Engineer: A lysine on a strand of bacterial 50S ribosomal protein L17 meets both chains of our antibody Fv.

The target is: MKHRNGNKKLNLPTDQRLALIKQLVRNLVSNKSIKTTSARAKQASQFAEKLITIAKNDTVVNRRHAFKLINNKEFVKLLFNIASSYKERDGGYTRIIKCGLRKGDSAEMSMLELV

The starting antibody is: VH: QVQLVQSGAEVKKPGSSVKVSCKASGGIFYFFALGWVRQAPGQGLEWVGSVVSFSGTANYARKFQGRVTITADKSSNIAYMELTSLRFEDTAVYYCARLMVEINDPGTPRPVNLDNVWGQGTTVTVSS VL: QSALTQPPSASGSPGQSVTISCTGTYNDIGGDNSFSWYQQHAGKVPKLMIFEVSQRPSGVPDRFSGSKSGNTASLTVSGLQAEDEADYYCSSADYSQNIIVFGGGTKLTVL

Computed backbone of the complex, before any changes:
Amino acid sequence: MKHRNGNKKLNLPTDQRLALIKQLVRNLVSNKSIKTTSARAKQASQFAEKLITIAKNDTVVNRRHAFKLINNKEFVKLLFNIASSYKERDGGYTRIIKCGLRKGDSAEMSMLELV
Amino acid sequence: QVQLVQSGAEVKKPGSSVKVSCKASGGIFYFFALGWVRQAPGQGLEWVGSVVSFSGTANYARKFQGRVTITADKSSNIAYMELTSLRFEDTAVYYCARLMVEINDPGTPRPVNLDNVWGQGTTVTVSS
Amino acid sequence: QSALTQPPSASGSPGQSVTISCTGTYNDIGGDNSFSWYQQHAGKVPKLMIFEVSQRPSGVPDRFSGSKSGNTASLTVSGLQAEDEADYYCSSADYSQNIIVFGGGTKLTVL
């Protein structure tokens, strides 16, 4: 292994992983709950809570910040609308419920939902 | 809060078509999935099919394949279920409901269950 | 149509426990399929009572519980009340066809 190649890959998520997490968060906010692997649910939860924290204060700067992170105008509009209901809460906008193992590959599954 | 409001009751003749609408309010319809369920008088629940608006994917129960089309219109926040070649046995209340999905890859969600956001139902009566 | 089999009726007296069964194949219940129970009062839309075999949505009393063993899922209603009189449907996610499958329904009567 070349020392430069290993470091570069380990420090950043792949474009494919980031796209999946963005998809999960869009569906979480839209459907209020989704089922996915526990690892992906944890990552999507973290990203969703970051977005909701930004969107609690509706300013042009924060709308641009959210758009930079999620790159979808329709979703940013929905996010700021939803985030208004969390103004009185300091975190904990999502919940993860364990659903057991998927038989094919024994992946740990979870339900991710908005509180 | 998302609410689903369906179109009114319909009386149709055998061999004709019906198109039931389901309008979402309190959200952006394009970003969620919807299931269609019917219930004939005195009978149980029967799955018709689903649409996942953000992927454009629709899936139909085998019984309805070739006769049903389920679509979603992003601009109007309205989904449609169209059933063609109507028979007497298609007499039922047709419901739309919000569908929870499993997502493991981008754009390939799988139905899991219906939650507690249901339309009021649309009675379709097929009679001659 | 559906491979999910429920008894057509069940009954119990107030305060008792009643269990409604739902039997399928390995691919319906015994596998990794998501499994749910719906309650429907006459003239009303169905209500989700149990999802993912044993999870209760917010607002559903804990006297409703779900379980599975082998190819049989069960809904247990403890401390039976008059308001529990309704039709109950089991349901499975059929991942091979990407559809939802319902059982035939069980009419629960409170005596």

Analyst: That is target Lys35, whose backbone pairs with CDR-H3 while its side chain forms a salt bridge with light-chain Glu52. Numbering is sequential along each chain. All structures and outcomes here are computed predictions, with no laboratory measurement behind them.

Engineer: What happens with heavy-chain alanine 33 to aspartate, methionine 100 to aspartate and valine 112 to threonine, plus light-chain glycine 31 to aspartate?

Analyst: The variant scores far below the start and has no reliable pose. Heavy-chain Met100 originally rests against target Ser33 and Met111, where burying a charge may be costly, though no mutation is isolated.

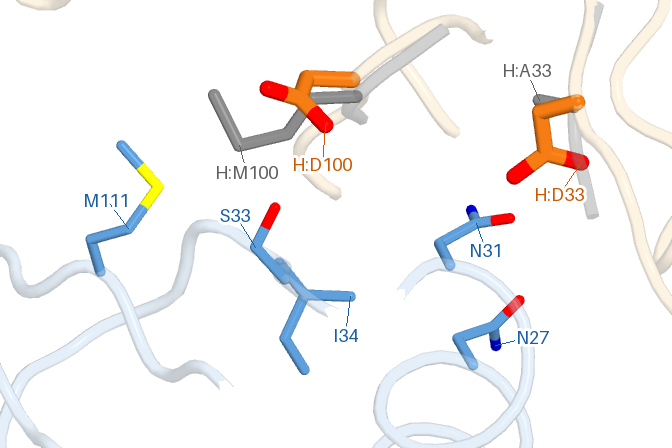
Heavy-chain methionine 100 and alanine 33 to aspartate, old side chains gray and new orange, with target Asn31, Ser33 and Met111 in blue. These views use one predicted model apiece and draw its polar contacts as dashes; only those that persist from model to model count as bonds in the text.

Engineer: And heavy-chain arginine 98 to threonine, leucine 99 to methionine, methionine 100 to glutamate and asparagine 104 to tyrosine?

Analyst: Predicted affinity is far lower, again without a dependable pose. Plausible causes in CDR-H3 include another acid at position 100 and removing heavy-chain Arg98 from target Asn31 and Lys32.

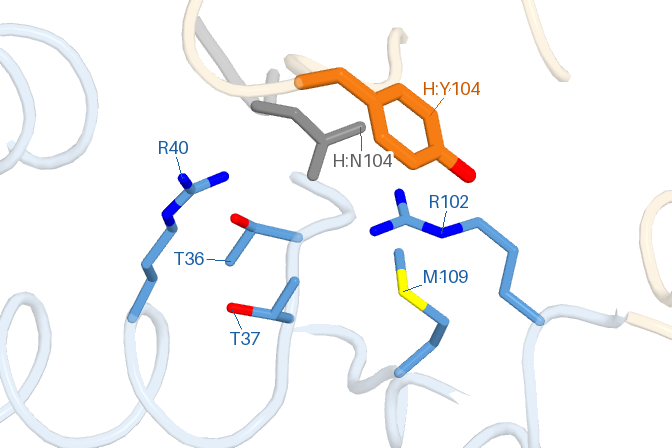
Heavy-chain asparagine 104 to tyrosine, overlaid on the earlier pose near target Arg40 and Arg102.

Engineer: What about heavy-chain phenylalanine 32 to asparagine, arginine 98 to asparagine, asparagine 104 to glutamine and aspartate 105 to glutamate?

Analyst: It underperforms the start in silico. Heavy-chain Asn98 loses the arginine's packing, and heavy-chain Gln104 lacks the backbone hydrogen bond to target Arg40. New contacts, including heavy-chain Glu105 against target Leu20, apparently cannot compensate.

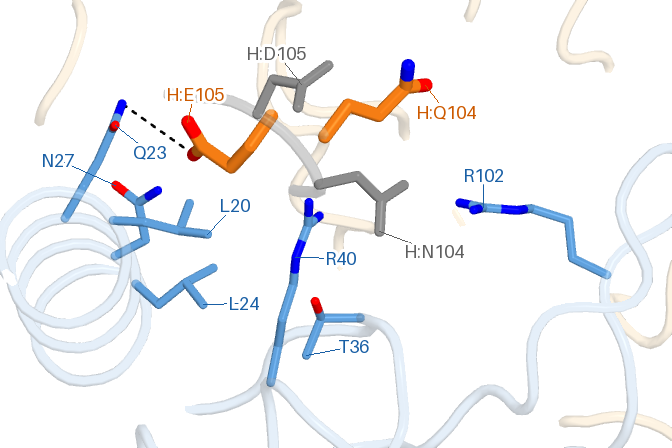
Heavy-chain asparagine 104 to glutamine and aspartate 105 to glutamate, near target Leu20 and Arg40.

Engineer: Heavy-chain methionine 100 to isoleucine and valine 101 to glutamine?

Analyst: This scores above the start and becomes the incumbent, the base for further mutations. Heavy-chain Ile100 still covers target Ser33 and Met111, and heavy-chain Gln101 keeps the backbone pairing with target Lys35. Heavy-chain Phe31 and Ile103 gain contacts, suggesting that the loops seat better.

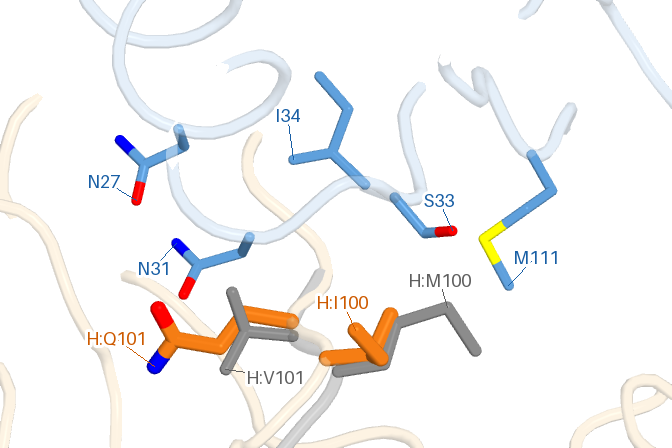
Heavy-chain methionine 100 to isoleucine and valine 101 to glutamine, near target Asn27, Ser33 and Met111.

Engineer: How about heavy-chain phenylalanine 31 to valine, aspartate 105 to serine and proline 106 to leucine, with light-chain phenylalanine 51 to tyrosine?

Analyst: It scores far below the incumbent. In CDR-H1, Phe31 lies against target Arg26, Asn72, Glu74 and Phe75, whereas valine only grazes target Ser30. It is probably too short for that patch.

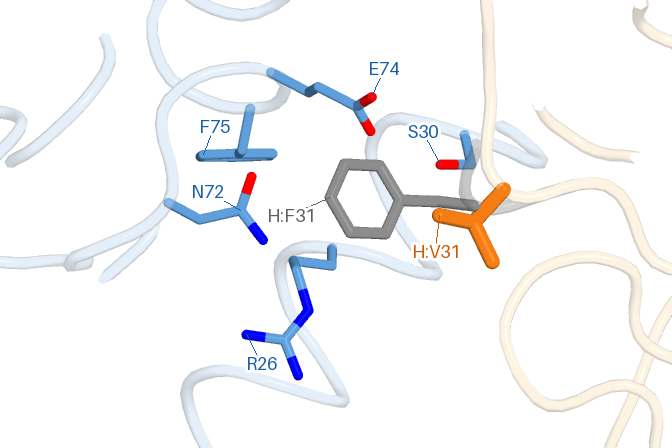
Heavy-chain phenylalanine 31 to valine, near target Arg26, Glu74 and Phe75.

Engineer: And heavy-chain glutamate 102 to aspartate, asparagine 113 to threonine and aspartate 115 to asparagine, with light-chain asparagine 33 to serine?

Analyst: Predicted affinity is lower. Heavy-chain Asp102 keeps its charge but loses the salt bridge to target Arg102 and most packing against target Lys35 and Met109, so reach seems important. Light-chain Ser33 also drops a hydrogen bond to the target's Cys99 backbone.

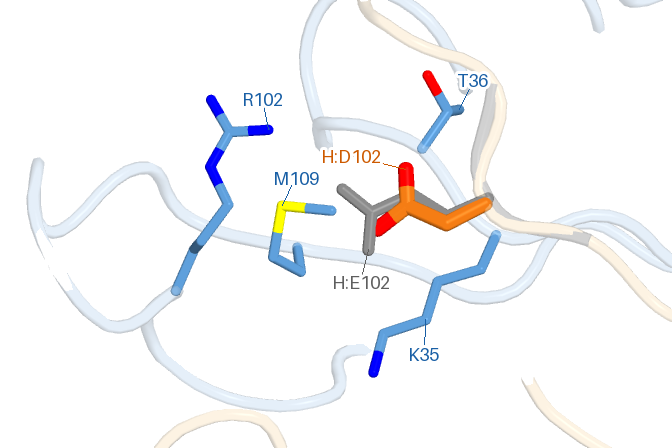
Heavy-chain glutamate 102 to aspartate, near target Lys35, Arg102 and Met109.

Engineer: Light-chain serine 34 to glycine and glutamate 52 to glycine?

Analyst: The pair underperforms in silico. The serine only brushes the target, so the likelier cost is the glutamate's salt bridge with target Lys35 and its packing against target Cys99 and Met111.

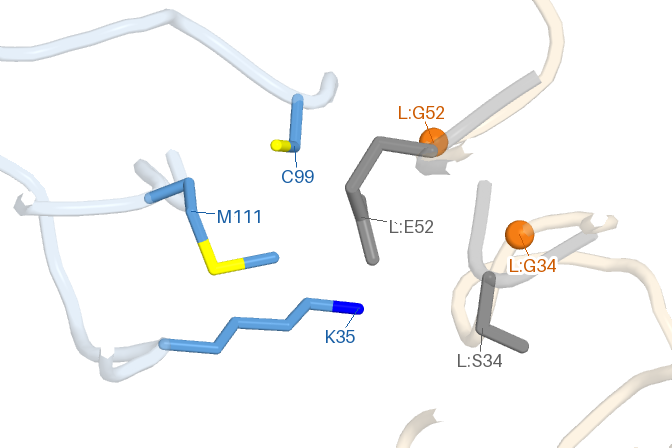
Light-chain glutamate 52 and serine 34 to glycine, near target Lys35, Cys99 and Met111.

Engineer: What about heavy-chain glutamate 102 to tyrosine, with light-chain asparagine 33 to isoleucine, phenylalanine 51 to tyrosine and glutamine 55 to isoleucine?

Analyst: That scores below the incumbent. Heavy-chain Tyr102 retains packing but offers target Arg102 a hydrogen bond in place of a salt bridge. Light-chain Ile33 cannot make asparagine's bond to target Cys99. Either loss could contribute.

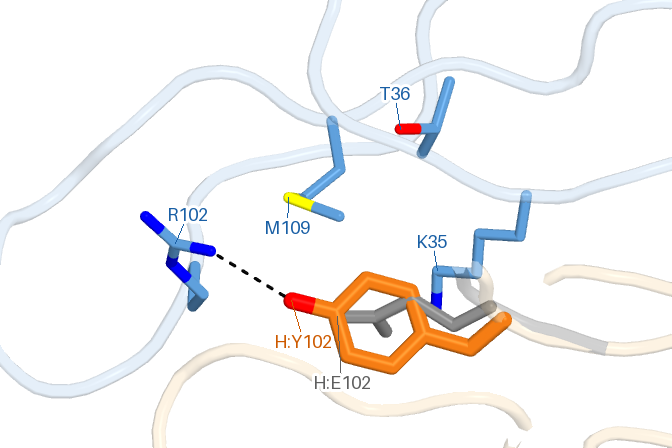
Heavy-chain glutamate 102 to tyrosine, near target Lys35, Arg102 and Met109.

Engineer: Heavy-chain phenylalanine 32 to tyrosine and isoleucine 100 to tyrosine, with light-chain phenylalanine 51 to tyrosine and glutamate 52 to aspartate?

Analyst: Predicted affinity is far lower, and no trustworthy pose emerges. A ring at heavy-chain position 100 may crowd target Ser33 and Met111, but there are no contacts to confirm that.

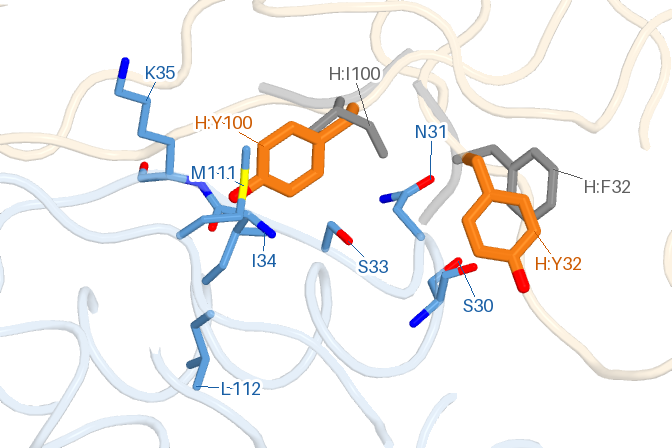
Heavy-chain isoleucine 100 and phenylalanine 32 to tyrosine, overlaid on the earlier pose near target Ser30, Ser33 and Met111.

Engineer: And heavy-chain phenylalanine 54 to tyrosine, arginine 98 to threonine and proline 106 to aspartate, with light-chain glutamate 52 to aspartate?

Analyst: In silico, it underperforms by a wide margin. Heavy-chain Thr98 no longer reaches target Asn31 and Lys32. Light-chain Asp52 keeps the salt bridge but loses target Met111. Both shortenings plausibly hurt.

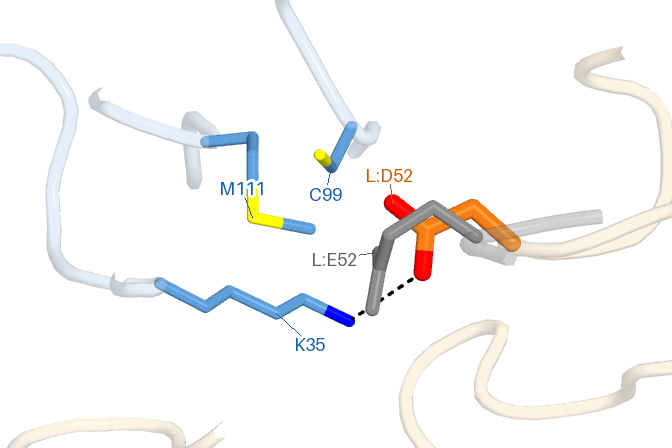
Light-chain glutamate 52 to aspartate, near target Lys35, Cys99 and Met111.

Engineer: Heavy-chain isoleucine 28 to valine and proline 109 to isoleucine?

Analyst: It scores about level, so the incumbent stays. The smaller valine still meets target Leu78, and the new isoleucine, like the proline, only skims target Gln23.

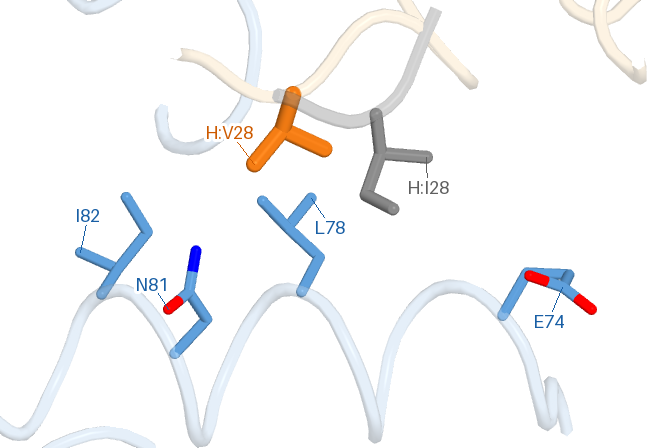
Heavy-chain isoleucine 28 to valine, near target Glu74 and Leu78.

Engineer: How about heavy-chain isoleucine 28 to lysine, tyrosine 30 to histidine and glutamate 102 to aspartate, with light-chain aspartate 32 to glutamine?

Analyst: This variant scores far below the incumbent. Heavy-chain Lys28 gives up the hydrophobic contact with target Leu78, heavy-chain Asp102 again misses its salt bridge, and light-chain Gln32 leaves target Lys35 and Arg102. The losses may add up.

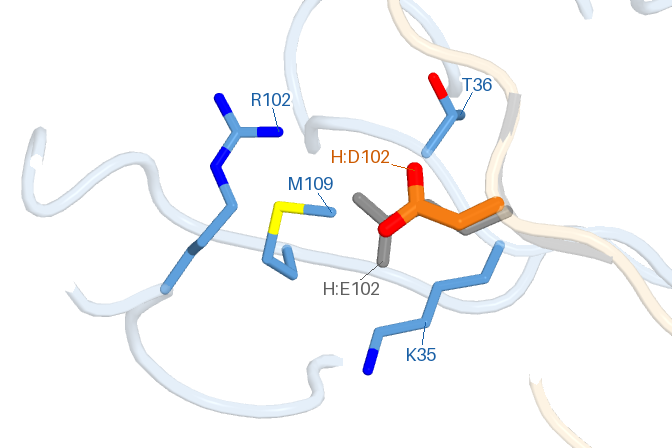
Heavy-chain glutamate 102 to aspartate, beside target Lys35, Thr36 and Arg102.

Engineer: Heavy-chain phenylalanine 31 to leucine and isoleucine 103 to phenylalanine?

Analyst: Predicted affinity is essentially unchanged, and neither is kept. Leucine still reaches target Arg26, unlike the earlier valine. Heavy-chain Phe103 preserves the backbone bonds to target Lys35 and Thr36 and lies against target Leu24, suggesting room for a ring.

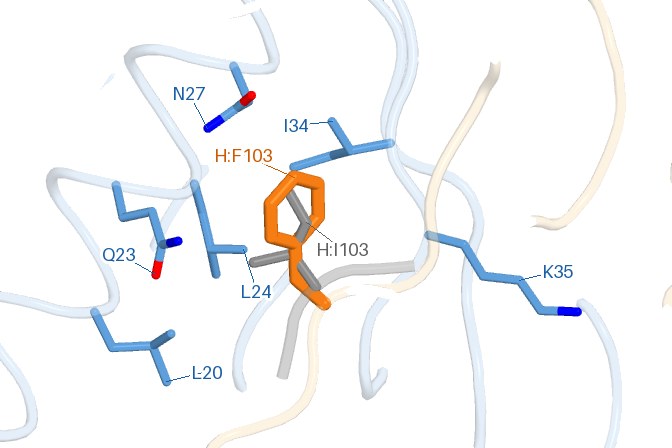
Heavy-chain isoleucine 103 to phenylalanine, near target Leu24, Asn27 and Ile34.

Engineer: And heavy-chain leucine 34 to isoleucine, serine 53 to valine and phenylalanine 54 to methionine, with light-chain aspartate 32 to asparagine?

Analyst: It outperforms the incumbent in silico and replaces it. In CDR-H2, flexible Met54 settles against target Gln23, whereas phenylalanine only grazes target Asn72. Heavy-chain Arg98 gains a bond to the target's Ser30 backbone. However, light-chain Asn32 loses its contacts and the other two mutations make no steady ones, so contacts explain the gain only partly.

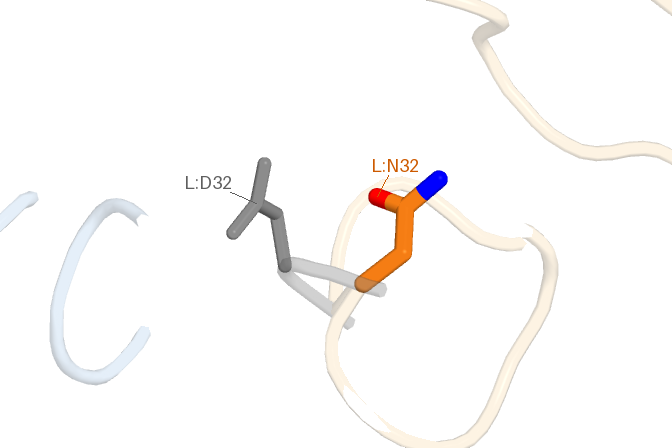
Light-chain aspartate 32 to asparagine, with the old binder overlaid on the new pose and no target residue close enough to draw.

Engineer: Heavy-chain asparagine 104 to aspartate and light-chain glutamine 55 to leucine?

Analyst: The variant scores on a par with the incumbent, which stays. Aspartate replaces a hydrogen bond with salt bridges to target Arg40 and Arg102, and leucine still touches target Ile97. Desolvating the charge, or packing lost elsewhere, may cancel the benefit.

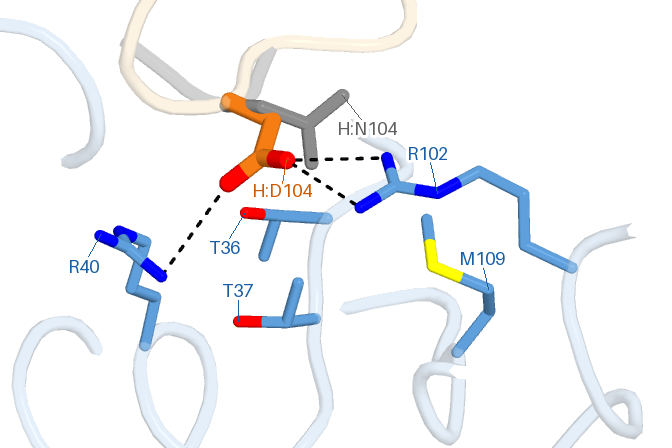
Heavy-chain asparagine 104 to aspartate, near target Arg40 and Arg102.

Engineer: What about heavy-chain isoleucine 28 to valine, tyrosine 30 to glutamate, proline 109 to isoleucine and arginine 110 to asparagine?

Analyst: Predicted affinity is higher, making this the incumbent. Replacing heavy-chain Arg110 removes a positive charge near target Arg102, while heavy-chain Glu30 only brushes target Asn72. The valine and isoleucine are neutral as a pair on the earlier background, so relieved repulsion is a reasonable, though unisolated, explanation.

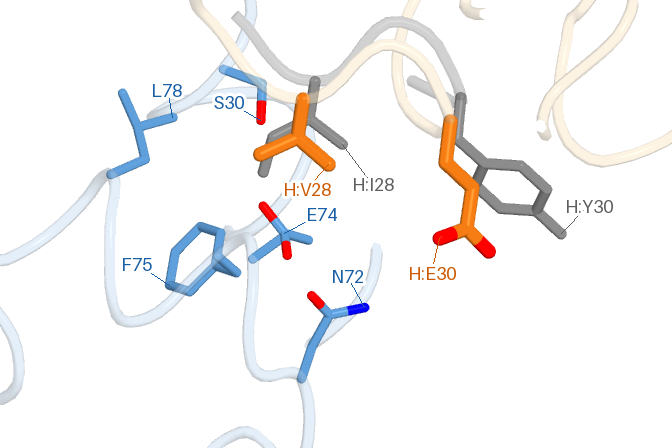
Heavy-chain isoleucine 28 to valine and tyrosine 30 to glutamate, near target Asn72, Glu74 and Leu78.

Engineer: Which design is best overall?

Analyst: That last variant, which scores far above the start with a confidently predicted interface. It carries heavy-chain Val28, Glu30, Ile34, Val53, Met54, Ile100, Gln101, Ile109 and Asn110, plus light-chain Asn32.

Its sequence is: VH: QVQLVQSGAEVKKPGSSVKVSCKASGGVFEFFAIGWVRQAPGQGLEWVGSVVVMSGTANYARKFQGRVTITADKSSNIAYMELTSLRFEDTAVYYCARLIQEINDPGTINPVNLDNVWGQGTTVTVSS VL: QSALTQPPSASGSPGQSVTISCTGTYNDIGGNNSFSWYQQHAGKVPKLMIFEVSQRPSGVPDRFSGSKSGNTASLTVSGLQAEDEADYYCSSADYSQNIIVFGGGTKLTVL

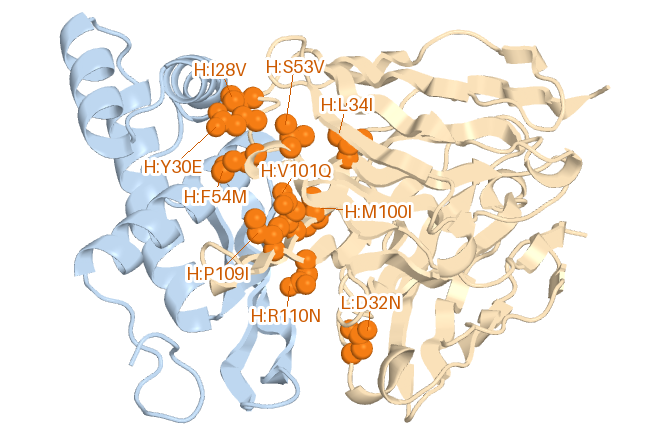
The final complex, target pale blue and binder pale orange, with side chains that differ from the start as orange spheres.

Engineer: So what does this target want?

Analyst: The predictions favor holding target Lys35 through the backbone of heavy-chain positions 101 and 103, with glutamates at heavy-chain 102 and light-chain 52. On the heavy chain, they favor isoleucine or methionine at 100, large hydrophobic side chains at 31 and 103, an aliphatic one at 28, arginine at 98 and probably a neutral residue at 110. They disfavor acids or tyrosine at heavy-chain 100 and shortening either glutamate, and extra salt bridges bring no assured gain. Because every variant combines mutations, these preferences remain inferences.